Mutations in a minibinder designed against a DUF302 domain-containing protein

The target was a DUF302 domain-containing protein.

Target sequence: MPDGLYYREFASPFEKVLEDVKSKLVDSGFTVFAVIDHRKAAASVGMDMFPATVIIFGNPAGGTNLMKESPTMAIDMPSRILVLGNGATKVFFNKMEYVKERHSPGEKSEIGSKFDLKVIGLLESLA

Starting minibinder sequence: MTERELLAALERRYRALLRFLAENADYDFFYDDGGPDYDEEIDEIFRRARALQRALRRNGFIR

The two are predicted to dock like this:
């Protein structure tokens, strides 16, 4: 398992998990900025791909504060969740604590830690 | 109680705290610089959850 990823497996089908995650983020006050459908992109050039969708989400106020702490973090923001349908449906979250470590090694971020705990909590709340 | 049983109990408490934070921590609390919505009880729950997370990670029980 790559460093910095939160991970959870679901019994529900890919499309249900994807919609549940998007809905939960919006209901929790996050903005979904973009949805990147890698399978659809592969199909557009005639290639097969398992379902793999990245949700780009966040909140500008919190993102701004993290970038003020470590300006190069902007290259890795906003936050990302991957919903993956290669076998059982899986959800990955690119933890902000890990992103912060990349840009400011050895420095902790209270904002990043709280953000991660909130996102992990809402992902754990899904059925 | 075995070490594994103890860690499982700590993980259940950790996840209960995560659920509480998901339902009760104001999103603005994370993204507002020192706004009037600061809540010491919520902040204490974040500290407890973070301490449990660190302990569980150190023991290889969660990522």
């Amino acid at each position: 398992m790559p460093d910095g990823l939160y991970y959870r497996e679901f019994a529900s089908p890919f499309e249900k998990v994807l919609e549940d995650v998007k809905s939960k983020l919006v209901d929790s006050g996050f903005t979904v900025f973009a949805v990147i459908d890698h399978r659809k992109a592969a199909a557009s050039v005639g290639m097969d791909m398992f379902p793999a969708t990245v949700i780009i989400f966040g909140n500008p106020a919190g993102g701004t504060n993290l970038m003020k702490e470590s300006p190069t973090m902007a290259i890795d923001m906003p936050s990302r969740i991957l919903v993956l349908g290669n076998g059982a449906t899986k959800v990955f979250f690119n933890k902000m604590e890990y992103v912060k470590e990349r840009h400011s090694p050895g420095e902790k971020s209270e904002i990043g830690s709280k953000f991660d705990l909130k996102v992990i909590g809402l992902l754990e709340s899904l059925a | 109680m075995t070490e594994r049983e103890l860690l499982a109990a700590l993980e259940r408490r950790y996840r209960a705290l995560l659920r509480f934070l998901a339902e009760n921590a104001d999103y603005d609390f994370f993204y507002d610089d020192g706004g009037p919505d600061y809540d010491e009880e919520i902040d204490e729950i974040f500290r407890r959850a973070r301490a449990l997370q660190r302990a569980l990670r150190r023991n290889g029980f969660i990522r």

Binding was never measured; all structures and outcomes described here were computed predictions.

(1) The first candidate carried A49V and R50M in helix 3 of the binder. The starting design, which served as the current lead, had no reliable placement on the target, so no contacts could be assigned to Ala49 or Arg50. The variant was predicted to bind about as tightly as the lead and was not kept. Its placement was also uncertain, suggesting that extra hydrophobic surface here was not enough to anchor it.

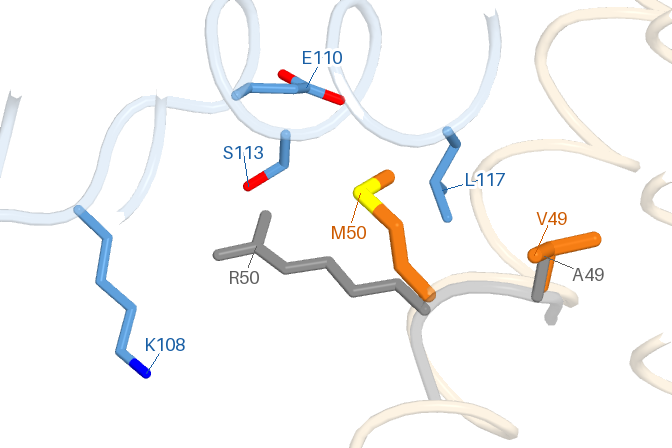
Binder mutations R50M and A49V, with old side chains in gray, new ones in orange, and target Lys108, Glu110, Ser113 and Leu117 in blue. Dashes in these pictures mark polar contacts in a single prediction; the discussion ignores those that don't recur across predictions.

(2) L18F in helix 1 was combined with Q53G in helix 3 and R63E at the C terminus, all at positions without established partners. The prediction was that these mutations weakened binding, and they were dropped. No dependable binding mode emerged. Glycine may have destabilized helix 3, but its effect could not be separated from the added ring or the charge reversal.

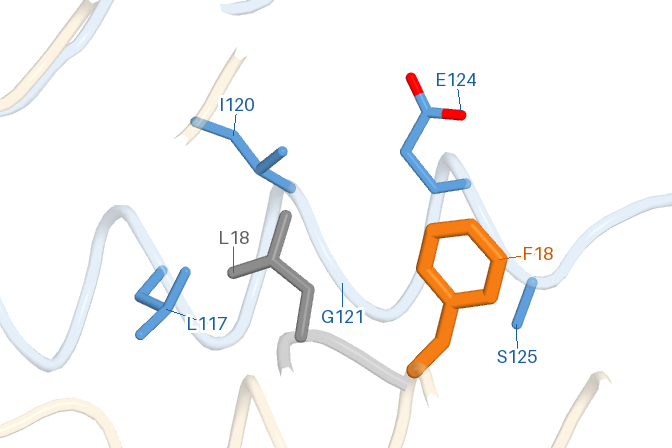
L18F with target Leu117, Ile120, Gly121, Glu124 and Ser125.

(3) A25L enlarged a binder loop alanine whose contacts were undetermined. The modelled binding outlook was negative, and the lead was unchanged. Leu25 could not be located reliably against the target either, so contacts offered no explanation.

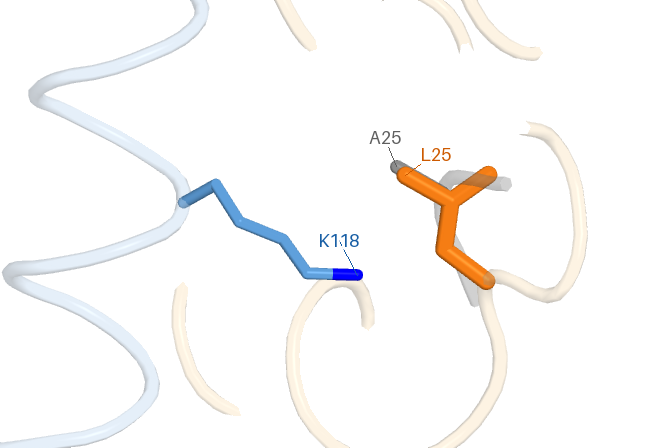
A25L with target Lys118.

(4) D33N removed a negative charge from a binder loop, and F46M replaced a helix 3 ring with a flexible side chain. Neither original residue had defined contacts. Binding was expected to be weaker than the current lead's, and the candidate was set aside. The complex remained unresolved, and neither mutation could be singled out.

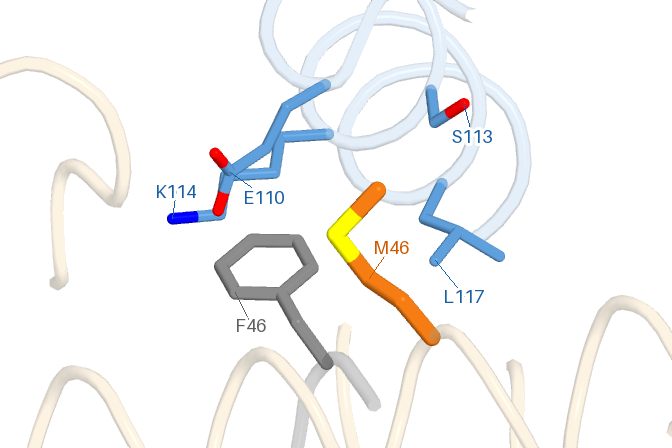
F46M with target Glu110, Ser113, Lys114 and Leu117.

(5) Y14E, Y27R and R57A altered the charge of binder helices 1, 2 and 3, respectively, at sites with no known partners. Relative to the current lead, predicted affinity was lowered, and none was retained. Losing the tyrosine rings may have cost packing, although there was no trustworthy arrangement in which to check this.

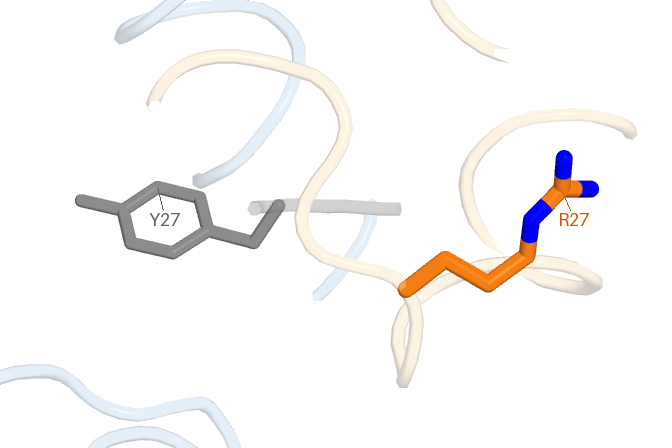
Y27R, with the old binder laid onto the new pose and no target residue near enough to draw.

(6) L21R in helix 1 was paired with R50N in helix 3. What binder Leu21 and Arg50 touched was uncertain. The variant was predicted to bind less tightly than the current lead and was discarded. It too lacked a settled position; a charge in place of a helical leucine might have disturbed hydrophobic packing.

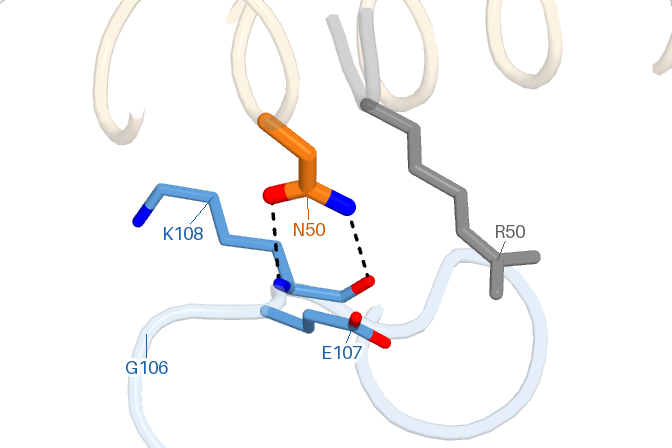
R50N, with the old binder laid onto the new pose, beside target Gly106, Glu107 and Lys108.

(7) F29Y added a hydroxyl to a helix 2 ring that had no assignable contacts. The computed estimate was that binding stayed about the same, and the starting design remained the lead. Tyr29 only grazed target Lys114, apparently too lightly to matter.

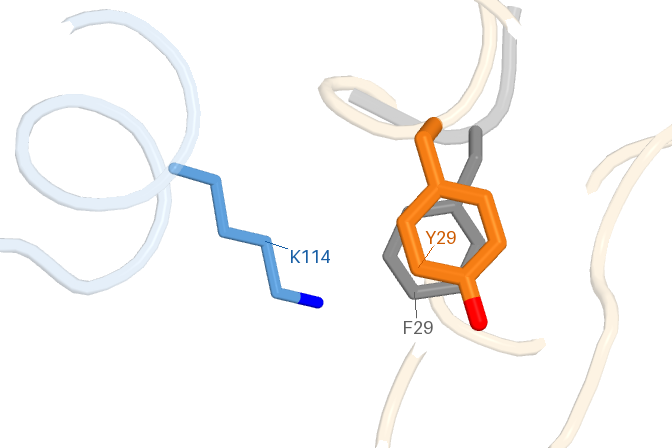
F29Y with target Lys114.

(8) Y27L replaced a helix 2 tyrosine, whose partners were undefined, with a smaller aliphatic residue. The modelled binding outlook was positive, and this candidate became the current lead. Leu27 rested against target Gly29, Phe30, Asn59 and Lys118. A compact nonpolar side chain probably fitted beside the target's glycine and phenylalanine better than a long ring with a polar tip. The decline with Arg27 in candidate 5 was consistent with this, though other mutations had accompanied it.

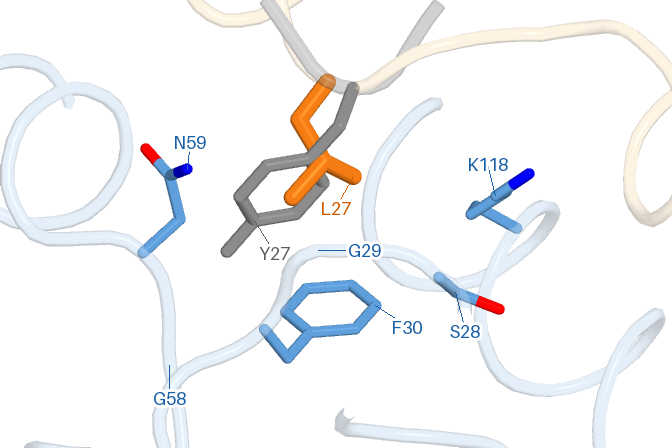
Y27L with target Ser28, Gly29, Phe30, Gly58, Asn59 and Lys118.

(9) L18A shortened a helix 1 leucine that lay against target Leu117. Binding was expected to be far weaker than the current lead's, so Leu18 was kept. With alanine, the binder no longer had a reliable position on the target. The hydrophobic contact between the leucines appeared to be an essential support for this interface.

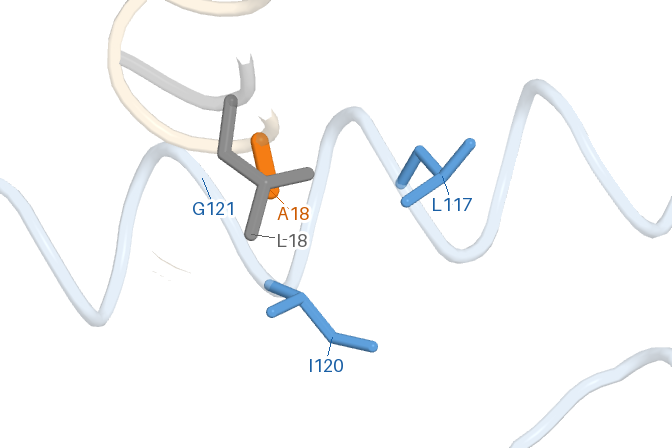
L18A with target Leu117, Ile120 and Gly121.

(10) A22G in helix 1, A25M in the following loop and F29Y in helix 2 were introduced together. Both binder alanines had hydrogen-bonded through their backbones to target Lys118, and Ala22 had also touched target Gly121 and Leu122. Binder Phe29 had contacted target Lys114, Phe115 and Lys118. Predicted affinity was raised relative to the current lead, and all three mutations were carried forward. Gly22 and Met25 preserved the backbone bonds, Met25 added packing against target Lys118, and Tyr29 kept only target Lys114. Binder Arg19, Leu21 and Phe30 gained contacts with target Glu124, Leu117 and Lys114, respectively. Losses included the packing at position 22, the Leu21 backbone bond to target Lys118 and the Asp43 salt bridge to target Lys114. Methionine may have helped by covering the nonpolar stem of the lysine, but its contribution was not isolated.

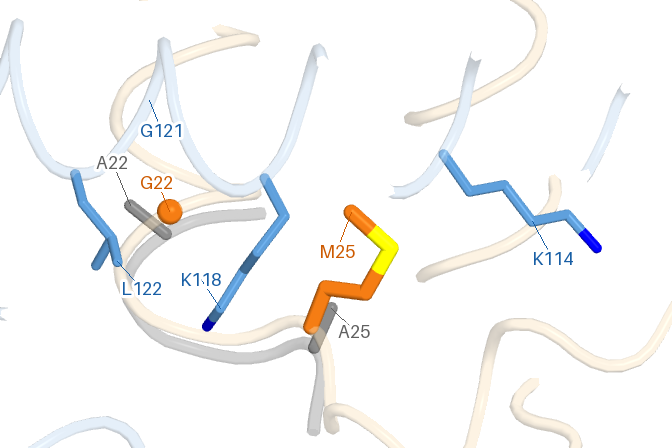
A22G and A25M with target Lys114, Lys118, Gly121 and Leu122.

(11) The next candidate combined Y14W, M25L and A49I. Binder Tyr14 in helix 1 and Ala49 in helix 3 had only brushed target Leu117, while loop residue Met25 had held target Lys118 by packing and a backbone hydrogen bond. The variant was predicted to bind far less tightly than the current lead and was rejected. Its placement became uncertain. Bulkier residues may have crowded target Leu117, or branched leucine may have suited the loop poorly, as candidate 3 also suggested.

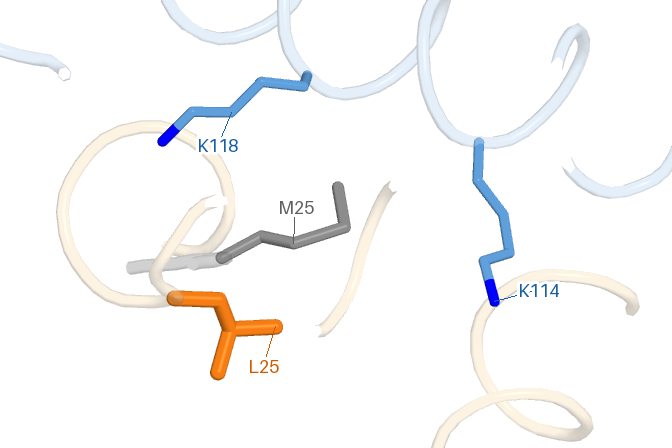
M25L with target Lys114 and Lys118.

(12) G22E, D32N and F46P were made together. The backbone of binder Gly22 had bonded to target Lys118, and loop residue Asp32 had lightly touched target Ile111. Phe46, in helix 3, had lain across target Glu110, Ser113, Lys114 and Leu117. The prediction was that binding weakened greatly, and the lead stood. No new contacts could be trusted. Proline plausibly both removed a broad packing surface and distorted the helix, although the other mutations may have contributed.

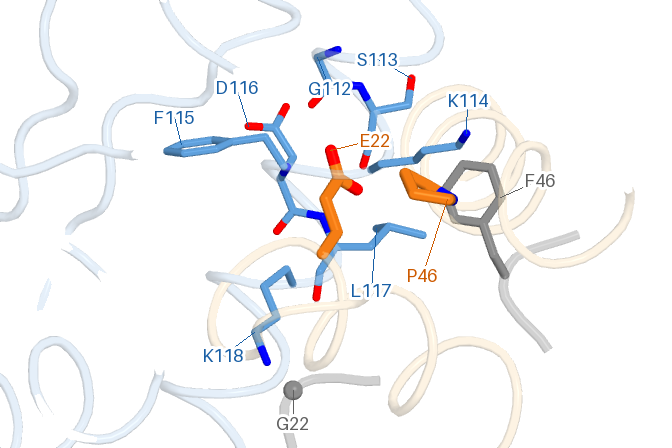
F46P and G22E, with the variant laid onto the earlier design's pose, beside target residues Gly112 through Lys118.

(13) L18A was applied to the lead from candidate 10, in which binder Leu18 still leaned on target Leu117. The modelled binding outlook was strongly negative, and the mutation was not adopted. The binding mode was again lost, implying that the contacts gained in candidate 10 could not replace this leucine.

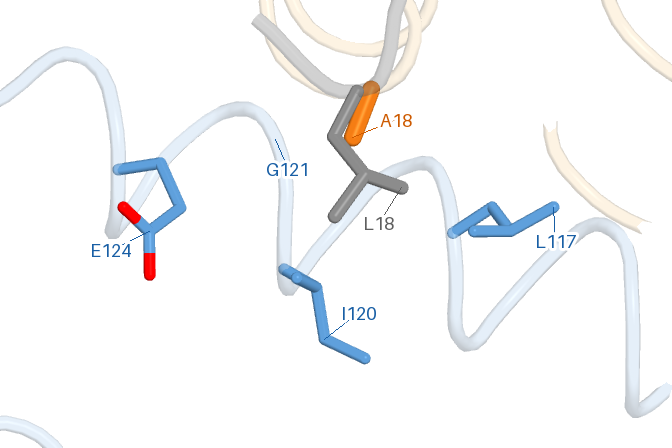
L18A with target Leu117, Ile120, Gly121 and Glu124.

(14) F30A removed a ring from helix 2, and F46Y added a hydroxyl in helix 3. Binder Phe30 had contacted target Asn59, Gly62, Lys114 and Phe115, while Phe46 had covered target Glu110, Ser113, Lys114 and Leu117. Binding was expected to be stronger than the current lead's, and this candidate replaced it. Ala30 formed a backbone-to-backbone hydrogen bond with target Phe115 and touched target Lys118. Its neighbor Tyr31 gained packing against target Phe30 and Asn59, plus a hydrogen bond to the latter's backbone. Tyr46 kept the old ring's partners except target Glu110, which also lost its salt bridge to binder Arg47. The smaller residue at position 30 probably let helix 2 settle closer and seat Tyr31, though neither mutation was tested alone.

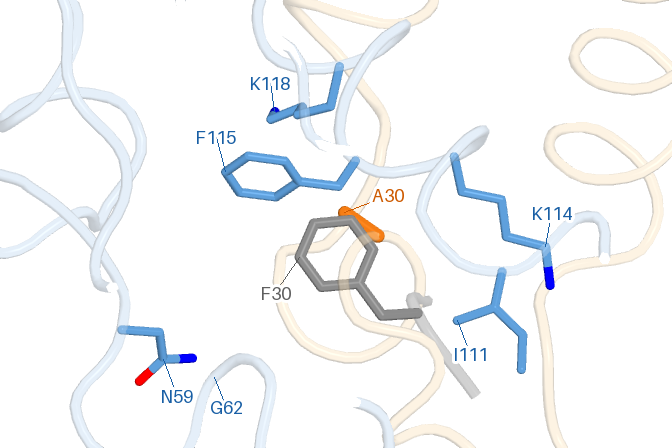
F30A with target Asn59, Gly62, Ile111, Lys114, Phe115 and Lys118.

(15) E23S, Y29D and Y46L changed one residue in each binder helix. Glu23 had skimmed target Lys118, Leu122 and Ser125; Tyr29 had rested on target Lys114; and Tyr46 had spanned target Ser113, Lys114 and Leu117. Relative to the current lead, predicted affinity was lowered, and the set was dropped. Ser23 only grazed target Ser125, Asp29 made a backbone hydrogen bond to target Lys114, and Leu46 reached only that lysine. Binder Asp32 traded its salt bridge with the same lysine for a backbone bond, and Tyr31 shifted from target Phe30 to Leu66. Reduced aromatic coverage of the target helix was a likely cause, but could not be assigned to one mutation.

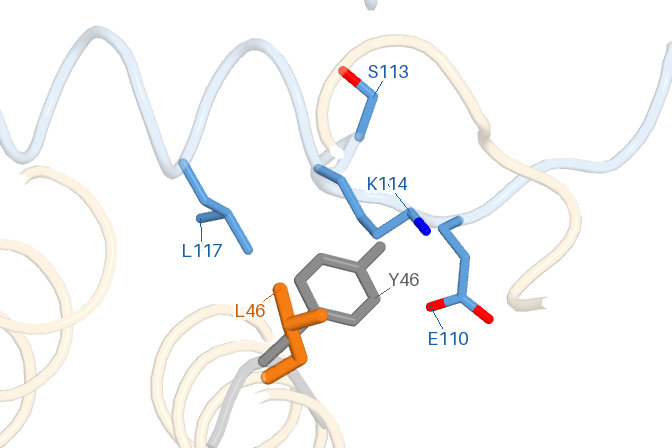
Y46L with target Glu110, Ser113, Lys114 and Leu117.

(16) Y31F removed the hydroxyl from a helix 2 tyrosine that contacted target Phe30, Asn59, Gly62 and Phe115 and hydrogen-bonded to the Asn59 backbone. The variant was predicted to bind about as tightly as the current lead, which was retained. Phe31 lost the hydrogen bond but kept the packing, and binder Leu27 gained contact with target Lys118. The ring therefore seemed to matter more than its hydroxyl.

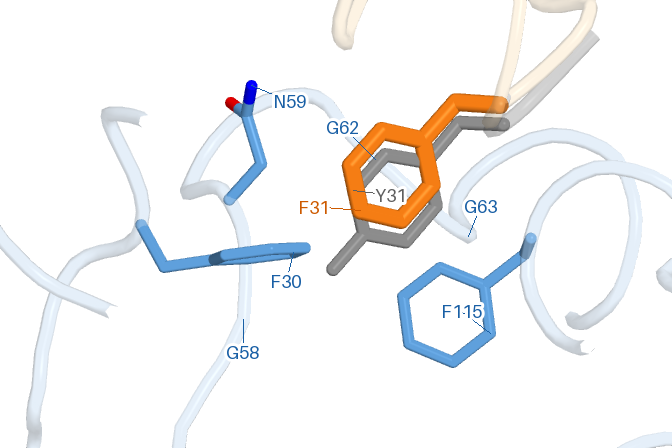
Y31F with target Phe30, Gly58, Asn59, Gly62, Gly63 and Phe115.

(17) L18A was applied to the lead from candidate 14, in which binder Leu18 again lay against target Leu117. The computed estimate was that binding was essentially unchanged, and Leu18 stayed. Ala18 made only glancing contact with target Leu117 and Gly121, while binder Tyr14 now packed against that leucine. This compensation, together with the reseated helix 2, may explain why a mutation so damaging in candidates 9 and 13 was tolerated here.

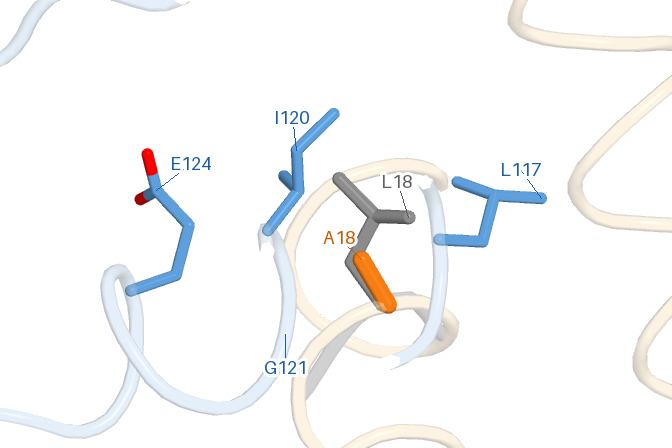
L18A beside target Leu117, Ile120, Gly121 and Glu124.

(18) D43V exchanged a helix 3 aspartate, which had no persistent target partner, for a nonpolar residue. The modelled binding outlook was neutral, and the mutation was not carried forward. Val43 made no lasting contact either, suggesting that this position lay outside the working interface.

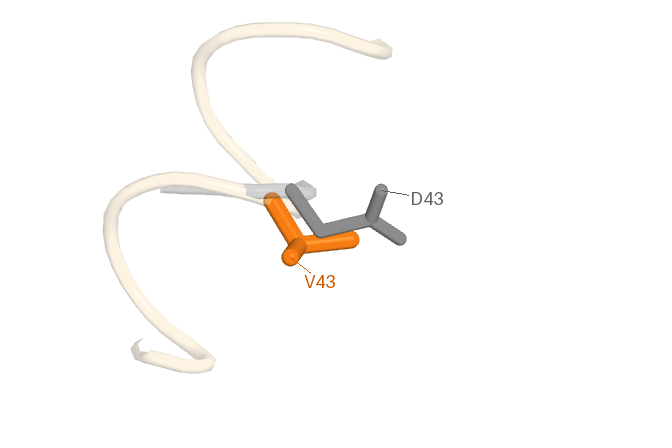
D43V, with no target residue near enough to draw.

(19) M25I in the loop was combined with Y46D and R50M in helix 3. Binder Met25 had touched target Lys114 and Lys118 and bonded to the latter through its backbone. Tyr46 had covered target Ser113, Lys114 and Leu117, while Arg50 had contacted target Ser113 and Leu117 and formed a salt bridge with Glu110. Binding was expected to be far weaker than the current lead's, and the candidate was rejected. It had no dependable placement. Aspartate probably suited the surface around target Leu117 poorly, while the removed positive charge and the branched loop residue may have added to the loss.

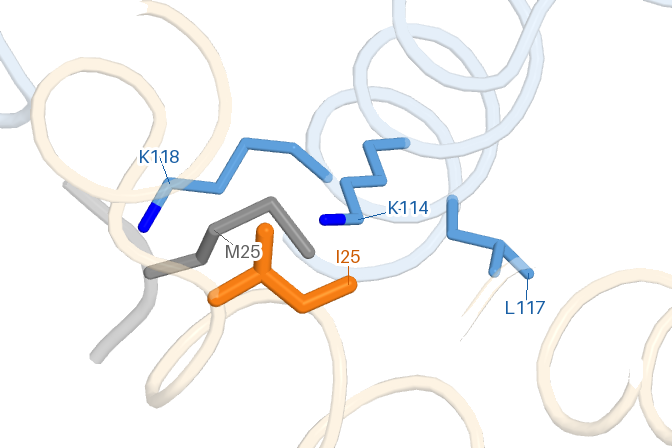
M25I with target Lys114, Leu117 and Lys118.

The best design overall was candidate 14, carrying A22G, A25M, Y27L, F29Y, F30A and F46Y. It was predicted to bind far better than the starting design, through a confidently modelled interface.

Final sequence: MTERELLAALERRYRALLRFLGENMDLDYAYDDGGPDYDEEIDEIYRRARALQRALRRNGFIR

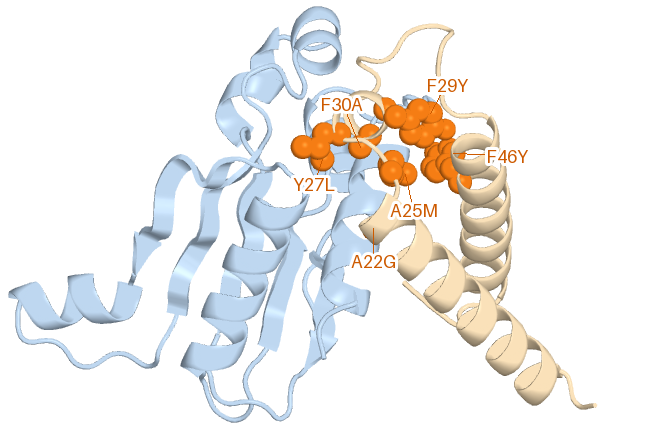
The whole final complex, with the target in pale blue, the binder in pale orange and side chains that differ from the start as orange spheres.

The predictions favored a binder that covered target Lys114, Phe115, Leu117 and Lys118 and the adjoining patch around target Phe30 and Asn59. At that patch they favored a compact aliphatic residue at binder position 27, the only gain traced to a single mutation, and an aromatic ring at 31, with the hydroxyl optional. Evidence from combined mutations supported small residues at 22 and 30, whose backbones bonded to the target, a flexible methionine at 25, and aromatic rings at 29 and 46. Binder Leu18 and Leu21 covered target Leu117, with Leu18 becoming dispensable only after F30A and F46Y. Around this core, binder Arg15 paired with target Glu124, Asp32 with target Lys114, Arg50 and Arg54 with target Glu110, Arg57 with target Glu97, and Arg63 with target Asp3, although none of these salt bridges was tested alone. The predictions disfavored leucine at binder position 25 and shortening Leu18 without support elsewhere. Within combined mutations, they also disfavored isoleucine at 25, charged residues at 21, 22, 27 or 29, and loss of the ring at 46, especially to proline or aspartate.